This site asks a binder to handle several kinds of chemistry at once: exposed strand edges with backbone groups to pair, greasy side chains to cover, and scattered charges to accommodate. The target was the threonyl/alanyl tRNA synthetase SAD from Bacillaceae, and the binder was a 91-residue miniprotein. Every structure and binding verdict here came from computation rather than measurement.

Target sequence: MQYHTLLHVISGYLYEHYNALATSSQIEKEHARLELSFSPEIMEEIPFDQLEQSIKKILAQPHNVYTKTISRAEAELKKAGVIKTVIHLLPASLNEIRIVQINDIDEQTCGGTHVNNTNEIKDFSIMKIQQKGPAKKRIKIQLLD

Starting binder: GRLRIDFDPLSRRELEEFFRNIYDYVAKERGRPMSDAEKRRKARRATDAYFARRHIDGDRAMLEAMFKVGERDPDMRDFARLMLRERRANQ

Predicted structure:
Amino acid sequence: MQYHTLLHVISGYLYEHYNALATSSQIEKEHARLELSFSPEIMEEIPFDQLEQSIKKILAQPHNVYTKTISRAEAELKKAGVIKTVIHLLPASLNEIRIVQINDIDEQTCGGTHVNNTNEIKDFSIMKIQQKGPAKKRIKIQLLD
Amino acid sequence: GRLRIDFDPLSRRELEEFFRNIYDYVAKERGRPMSDAEKRRKARRATDAYFARRHIDGDRAMLEAMFKVGERDPDMRDFARLMLRERRANQ
């Protein structure tokens, strides 16, 4: 499952830092692919030539993701990062909401993803980054032995 | 720190209700009526799109499903854009 964890980290980093949205992903025997959509303006600001190094730095540090269950009333009090509109549209019968806690340190180190056991990913390479449309890129990834 | 809703605990039935509530919200905001049958059909499609992505990342998969559906559904696209704006504003 190392490819799943790796794709999660890469897509989470790009989502949190650059609002990129994964449109598809695929895991093959010897590699994985990730397609993402970007806004054209933000895409020019993304340092793709440094992406591999940035992800390796995140993977080299131990990370813990904290989840907890809070009451709906507590969630409605607008704690940082909670989207007001979504809270009001959740099913009326739902009295408790599970949340992921993301603090400033975890945002910097894990790209806002909730990934356990990143130590299990030994090493990887970004084999190729392709333009697949005006605002879409495909990233090919391979784990290294 | 920043808090994100984890959608993984929601059942298929709860997710369908969530998406129906979204379409109710958008219909009211735009003054554009939508029949109950249309809402249920669109909500089921959005729920399917979420479950197709859930194995990757449950809390992120929601927004990705919304934008995928929104490629051909302006109501969902506009809602997904609203969510991104509120997410940015609440950071």

Each step made replacements in the template, meaning the best binder up to that point.

## Step 1: position 86

E to H at position 86 changed a fourth-helix residue that lay against target I83. The replacement was predicted to preserve binding, and the template stayed. H86 touched target G81 and hydrogen-bonded to T85, apparently an even trade.

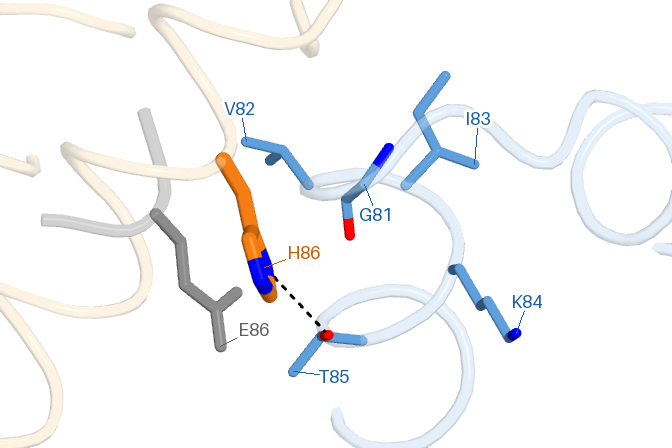
E to H at position 86 near target G81, I83 and T85, with the old side chain gray, the new one orange and target residues blue. Here and below, any dashes link polar atoms that lie close in one sampled model; the text goes by what most predictions agree on, which may be fewer bonds.

## Step 2: positions 67 and 90

F to W at position 67 came with N to F at position 90. F67 had rested on target L21, while N90 grazed A80 and I83. This binder was predicted to engage the target more tightly and became the template. W67 kept L21 and hydrogen-bonded to target S37, which an indole NH can do and a phenyl ring cannot. F90 spread over target K79, A80, G81 and K84. Either could have helped.

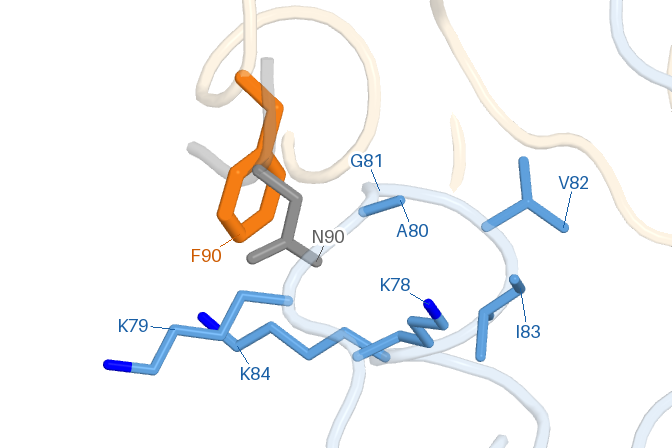
N to F at position 90, beside target K78 through K84.

## Step 3: positions 88 and 91

Next came R to M at position 88 and Q to Y at position 91. R88 had touched target I42, salt-bridged to E45 and hydrogen-bonded to the H17 backbone; Q91 had bonded to the target's E16 backbone. The model suggested lower affinity, so both were dropped. Neither new residue held a steady contact, and losing those polar links probably explained the decline.

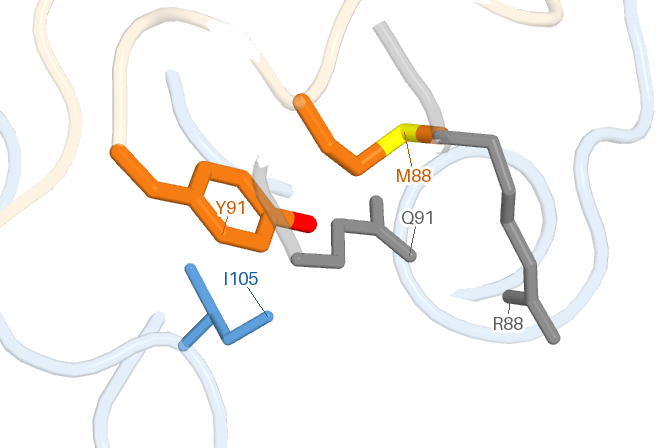
R to M at position 88 and Q to Y at position 91, with target I105 and the old binder overlaid on the new pose.

## Step 4: positions 6 and 63

D to Q at position 6 was paired with L to N at position 63. D6 had made a backbone hydrogen bond and a salt bridge with target R98 and touched V100; L63 lay against target Y15. The replacements loosened predicted binding greatly and were discarded. Q6 kept the backbone bond but lost the salt bridge, while N63 put a polar amide against the target's ring. Both were plausible costs.

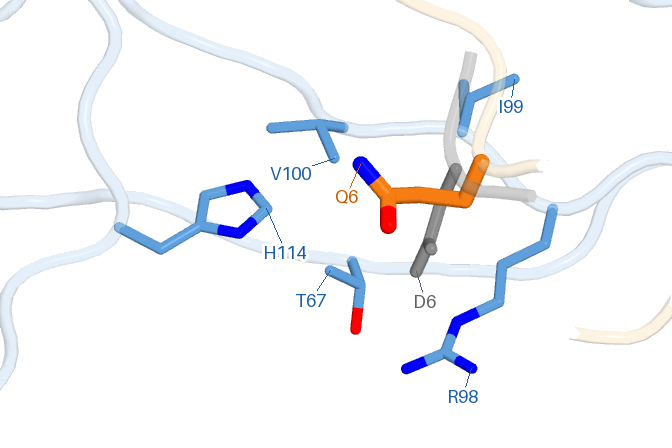
D to Q at position 6, near target R98, I99 and V100.

## Step 5: positions 64 and 90

This step made E to K at position 64 and F to I at position 90. E64 had contacted target L21 and A22, hydrogen-bonding to the A22 backbone, and F90 covered the target's K79 to K84 stretch. The variant was predicted to bind much less tightly and was rejected. K64 shifted to target Y15, and I90 reached only A80. Lysine's amine cannot accept a backbone hydrogen bond as a carboxylate can, which may have mattered.

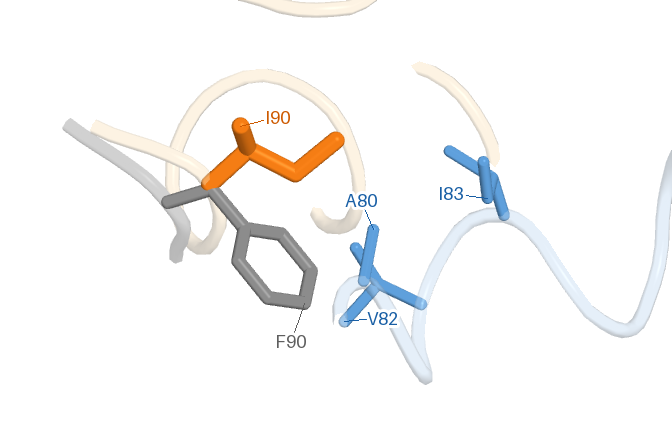
F to I at position 90 near target A80, V82 and I83, with the old binder overlaid on the new pose.

## Step 6: positions 2 and 56

R to P at position 2 accompanied I to Y at position 56. R2 had salt-bridged to target E16, and I56 skimmed H114. Modelled affinity rose, making this the template. P2 only brushed target E16 and E107, and Y56 brushed H8, so the contacts did not explain the gain. Proline may have stiffened the binder's N-terminal segment.

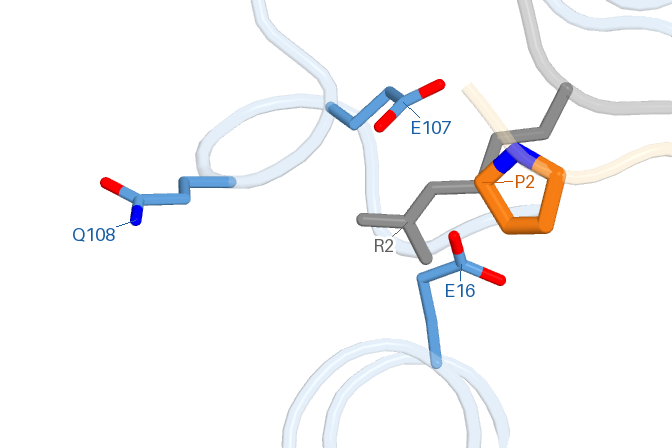
R to P at position 2, beside target E16, E107 and Q108.

## Step 7: positions 5 and 57

I to Y at position 5 went in with D to E at position 57. I5 had nestled among target V82, I83 and I97, while D57 lightly touched H8, T113 and H114. The pair weakened predicted binding sharply and was dropped. Y5 met target V86, I87 and I97, and E57 hydrogen-bonded to H114. Despite that bond, a bulky phenol may have fitted the aliphatic patch poorly.

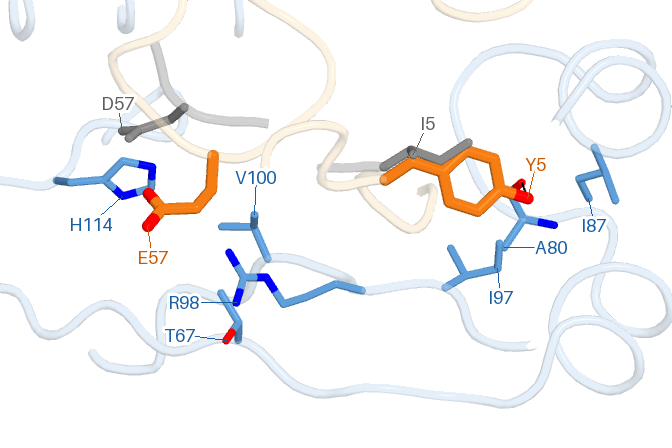
I to Y at position 5 and D to E at position 57, with target I87, I97 and H114.

## Step 8: positions 10 and 88

Here the replacements were L to I at position 10 and R to Y at position 88. L10 had grazed target L90 and L94, and R88 lay against I42. The binder was expected to hold far less tightly, so the template stayed. I10 had no steady contact, perhaps because its branching shortened its reach. Y88 touched target N19 and I42 but offered no charge for nearby E45.

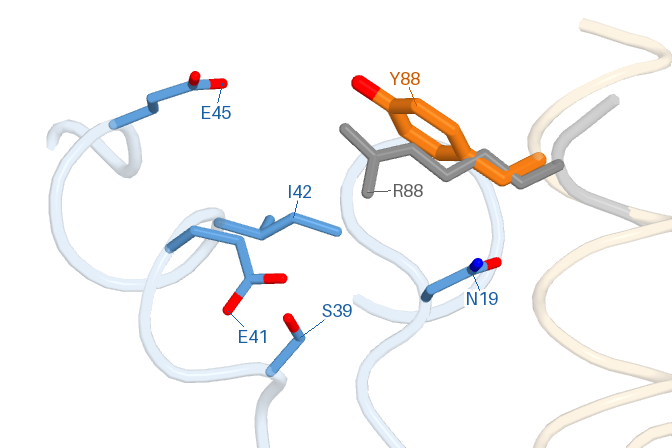
R to Y at position 88, near target N19, I42 and E45.

## Step 9: positions 14 and 18

E to Y at position 14 and F to W at position 18 changed the first helix. E14 had touched target P91, and F18 sat against V86, L89 and L90. The model suggested much lower affinity, and neither was kept. No reliable pose emerged, so crowding of this hydrophobic patch by larger rings was only a guess.

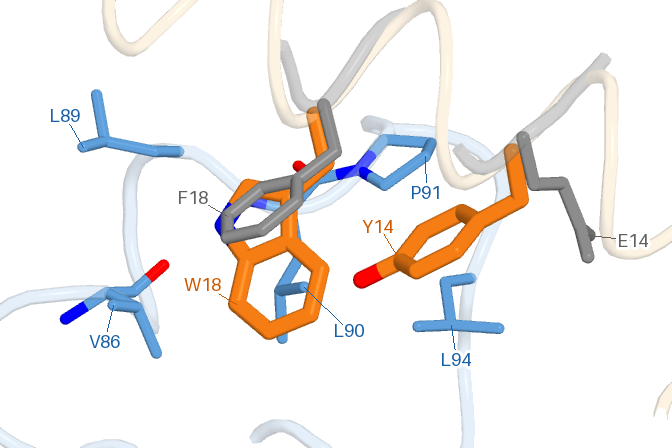
E to Y at position 14 and F to W at position 18, overlaid on the earlier pose near target V86, L89, L90 and P91.

## Step 10: positions 56 and 91

Y to W at position 56 was combined with Q to Y at position 91. Y56 had brushed target H8, and Q91 bonded to the E16 backbone. Together they loosened predicted binding greatly and were rejected. W56 contacted target L7 and H8, but Y91 lost the hydrogen bond, and binder W67 no longer nestled against target S37. Added surface apparently did not offset the losses.

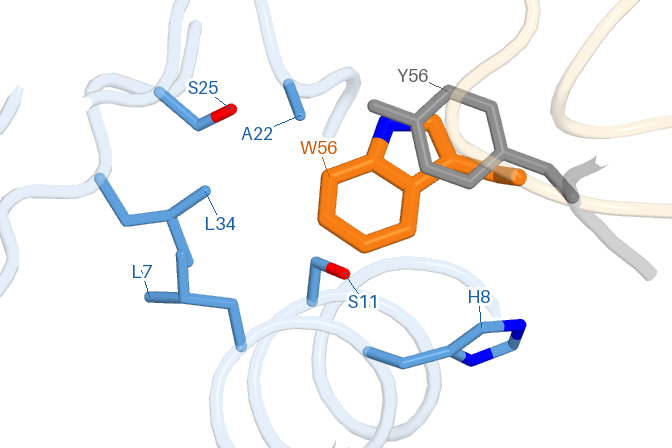
Y to W at position 56, near target L7, H8 and S11.

## Step 11: positions 67 and 84

W to A at position 67 came with L to A at position 84. W67 had covered target L21 and S37; L84 touched N19 and L21 and made a backbone hydrogen bond to N19. This binder was predicted to engage far more weakly and was discarded. The pose shifted, with A67 against target L21 and T23, and A84 against Y15. Stripping bulk from around target L21 probably removed an anchor.

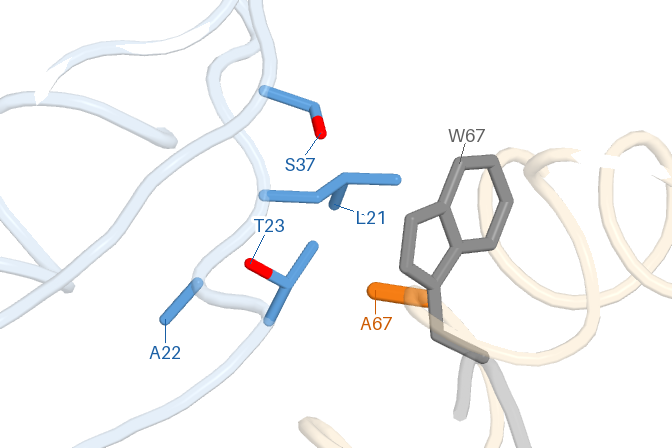
W to A at position 67, beside target L21, T23 and S37.

## Step 12: positions 10 and 63

L to K at position 10 joined L to N at position 63. L10 had skimmed target L90 and L94, and L63 rested on Y15. Modelled affinity fell steeply, leaving the template unchanged. The complex could not be placed with confidence, though polar groups likely suited neither hydrophobic surface.

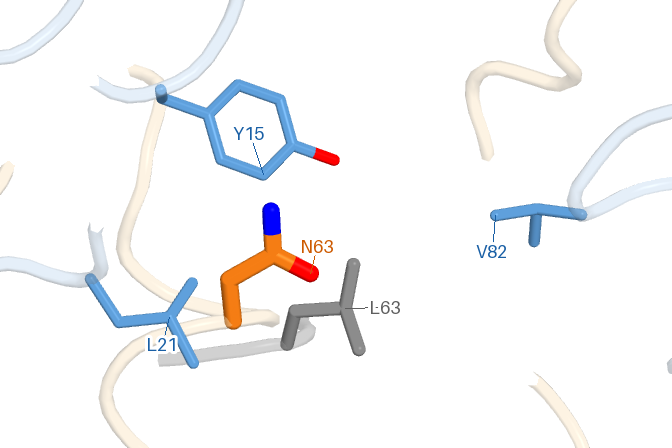
L to N at position 63, overlaid on the earlier pose near target Y15, L21 and V82.

## Step 13: positions 1 and 7

This step made G to N at position 1 and F to L at position 7. The G1 backbone had hydrogen-bonded to target E107, and F7 grazed V86 and L90. The replacements loosened predicted binding and were dropped. N1 merely brushed target Q101, I102 and N103, and L7 brushed only L90. The lost bond or the smaller hydrophobe could have been responsible.

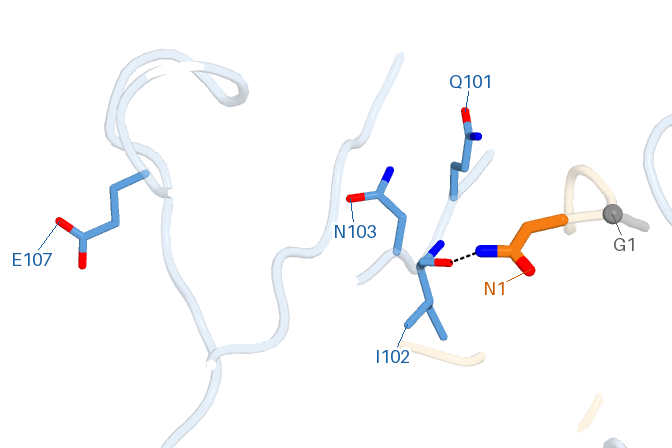
G to N at position 1, near target Q101, I102, N103 and E107.

## Step 14: position 59

D to E at position 59 lengthened a residue that hydrogen-bonded to target Y15 and touched V82. The variant was predicted to bind more tightly and became the template. E59 kept both contacts, while binder R4, F7 and L10 settled against target Y15, L90 and L94, respectively. The extra methylene may have let the carboxylate reach its partner with less strain.

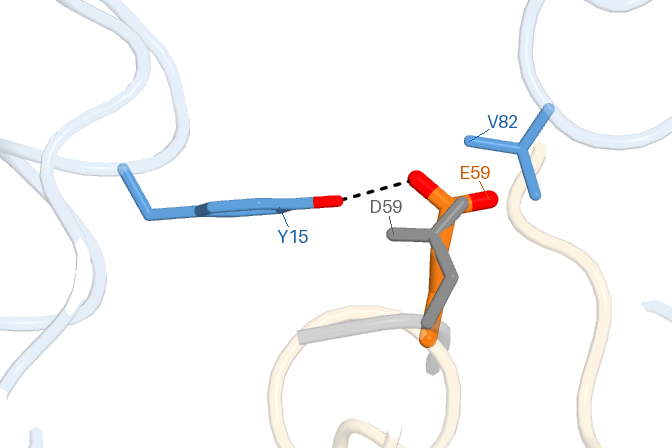
D to E at position 59, beside target Y15 and V82.

## Step 15: positions 86 and 90

E to H at position 86 was tried with F to N at position 90. E86 had salt-bridged to target K84, and F90 by now only skimmed G81. The model left affinity about where it was, and the template stayed. H86 hydrogen-bonded to target T85, and N90 touched A80. The ring at binder position 90 seemed dispensable, pointing toward W67 as the likelier contributor in step 2.

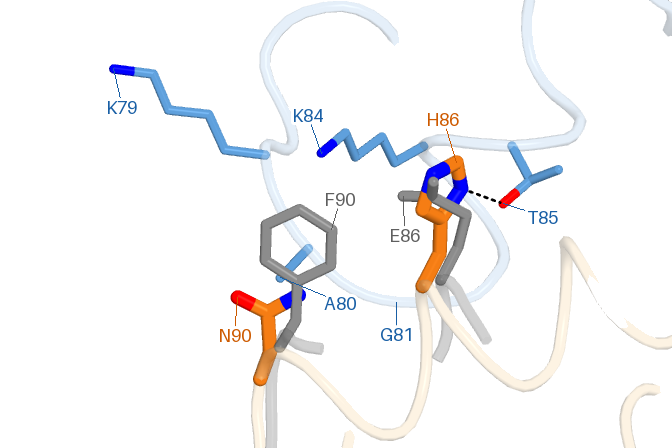
E to H at position 86 and F to N at position 90, near target A80, G81, K84 and T85.

## Step 16: positions 1 and 91

G to Y at position 1 accompanied Q to H at position 91. G1 had lightly touched target Q101 and N103, and Q91 grazed E16. The pair weakened predicted binding and was not kept. Y1 brushed target Q101 and I102, and H91 still grazed E16, so the contacts offered no clear explanation.

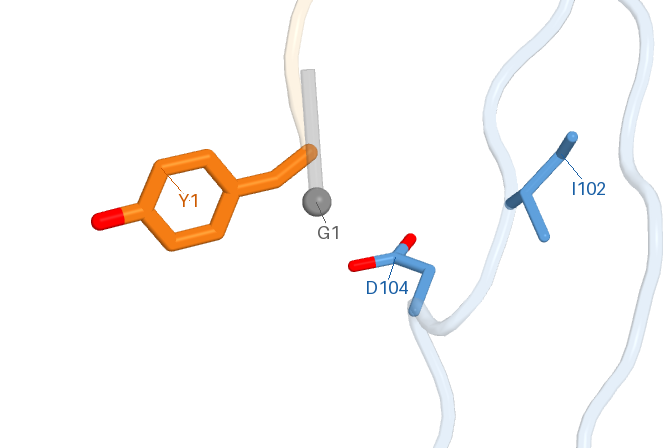
G to Y at position 1, near target I102 and D104.

## Step 17: positions 3 and 64

L to V at position 3 went with E to A at position 64. L3 had lain against target I99 and Q101, while E64 contacted L21 and A22 and bonded to the A22 backbone. This binder was expected to engage much less tightly and was rejected. V3 kept its partners and added target K78, but A64 lost the hydrogen bond and most contact. As in step 5, removing the glutamate was a likely cost.

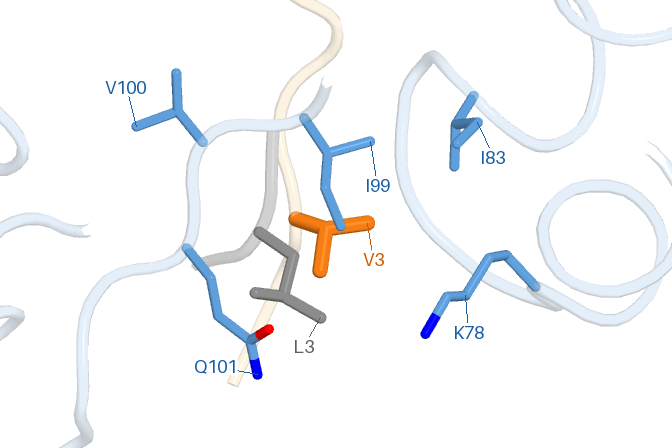
L to V at position 3, near target K78, I99 and Q101.

## Step 18: position 10

L to A at position 10 trimmed a side chain resting on target L94. Modelled affinity dropped sharply, and the template stayed. A10 made no steady contact, and binder P9 and E14 lost target R98 and P91. This lone replacement suggested that the leucine helped seat the surrounding loop.

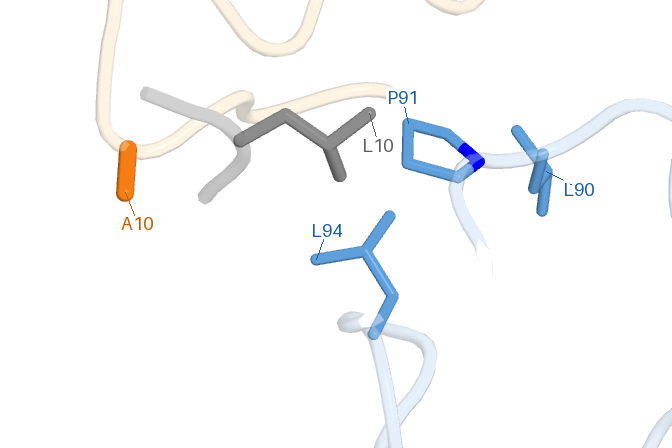
L to A at position 10, near target L90, P91 and L94.

## What the target favored

The best design came from step 14 and carried P2, Y56, E59, W67 and F90. Its modelled interface was confident, and it was predicted to bind far better than the start.

Final binder: GPLRIDFDPLSRRELEEFFRNIYDYVAKERGRPMSDAEKRRKARRATDAYFARRHYDGERAMLEAMWKVGERDPDMRDFARLMLRERRAFQ

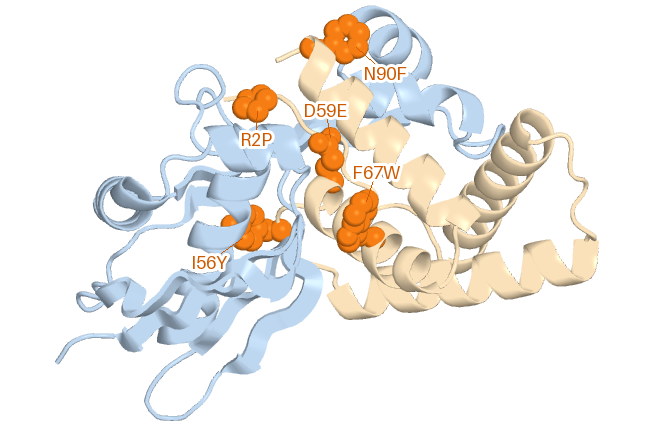
The whole final complex, with the target pale blue, the binder pale orange and side chains that differ from the start as orange spheres.

The predictions favored an N-terminal segment that paired its backbone with target R98 and V100, with binder R4 facing target E16 and an acid at position 6 facing R98. They also favored closely fitted binder hydrophobes: I5 against target V82 and I97, L10 against L94, F18 against V86, L89 and L90, and L63 against Y15. Around target L21, they favored bulk from binder L84 and W67, whose indole also bonded to target S37.

The preferred polar anchors on the binder were E59 for target Y15, E64 for the A22 backbone and R88 for E45. Binder positions 86 and 90 tolerated some variation. The predictions argued against shortening L10, making hydrophobic contacts polar, removing those anchors, or putting larger rings at positions 5 and 18. Most of this evidence came from paired replacements, so only the effects at positions 10, 59 and 86 were seen in isolation.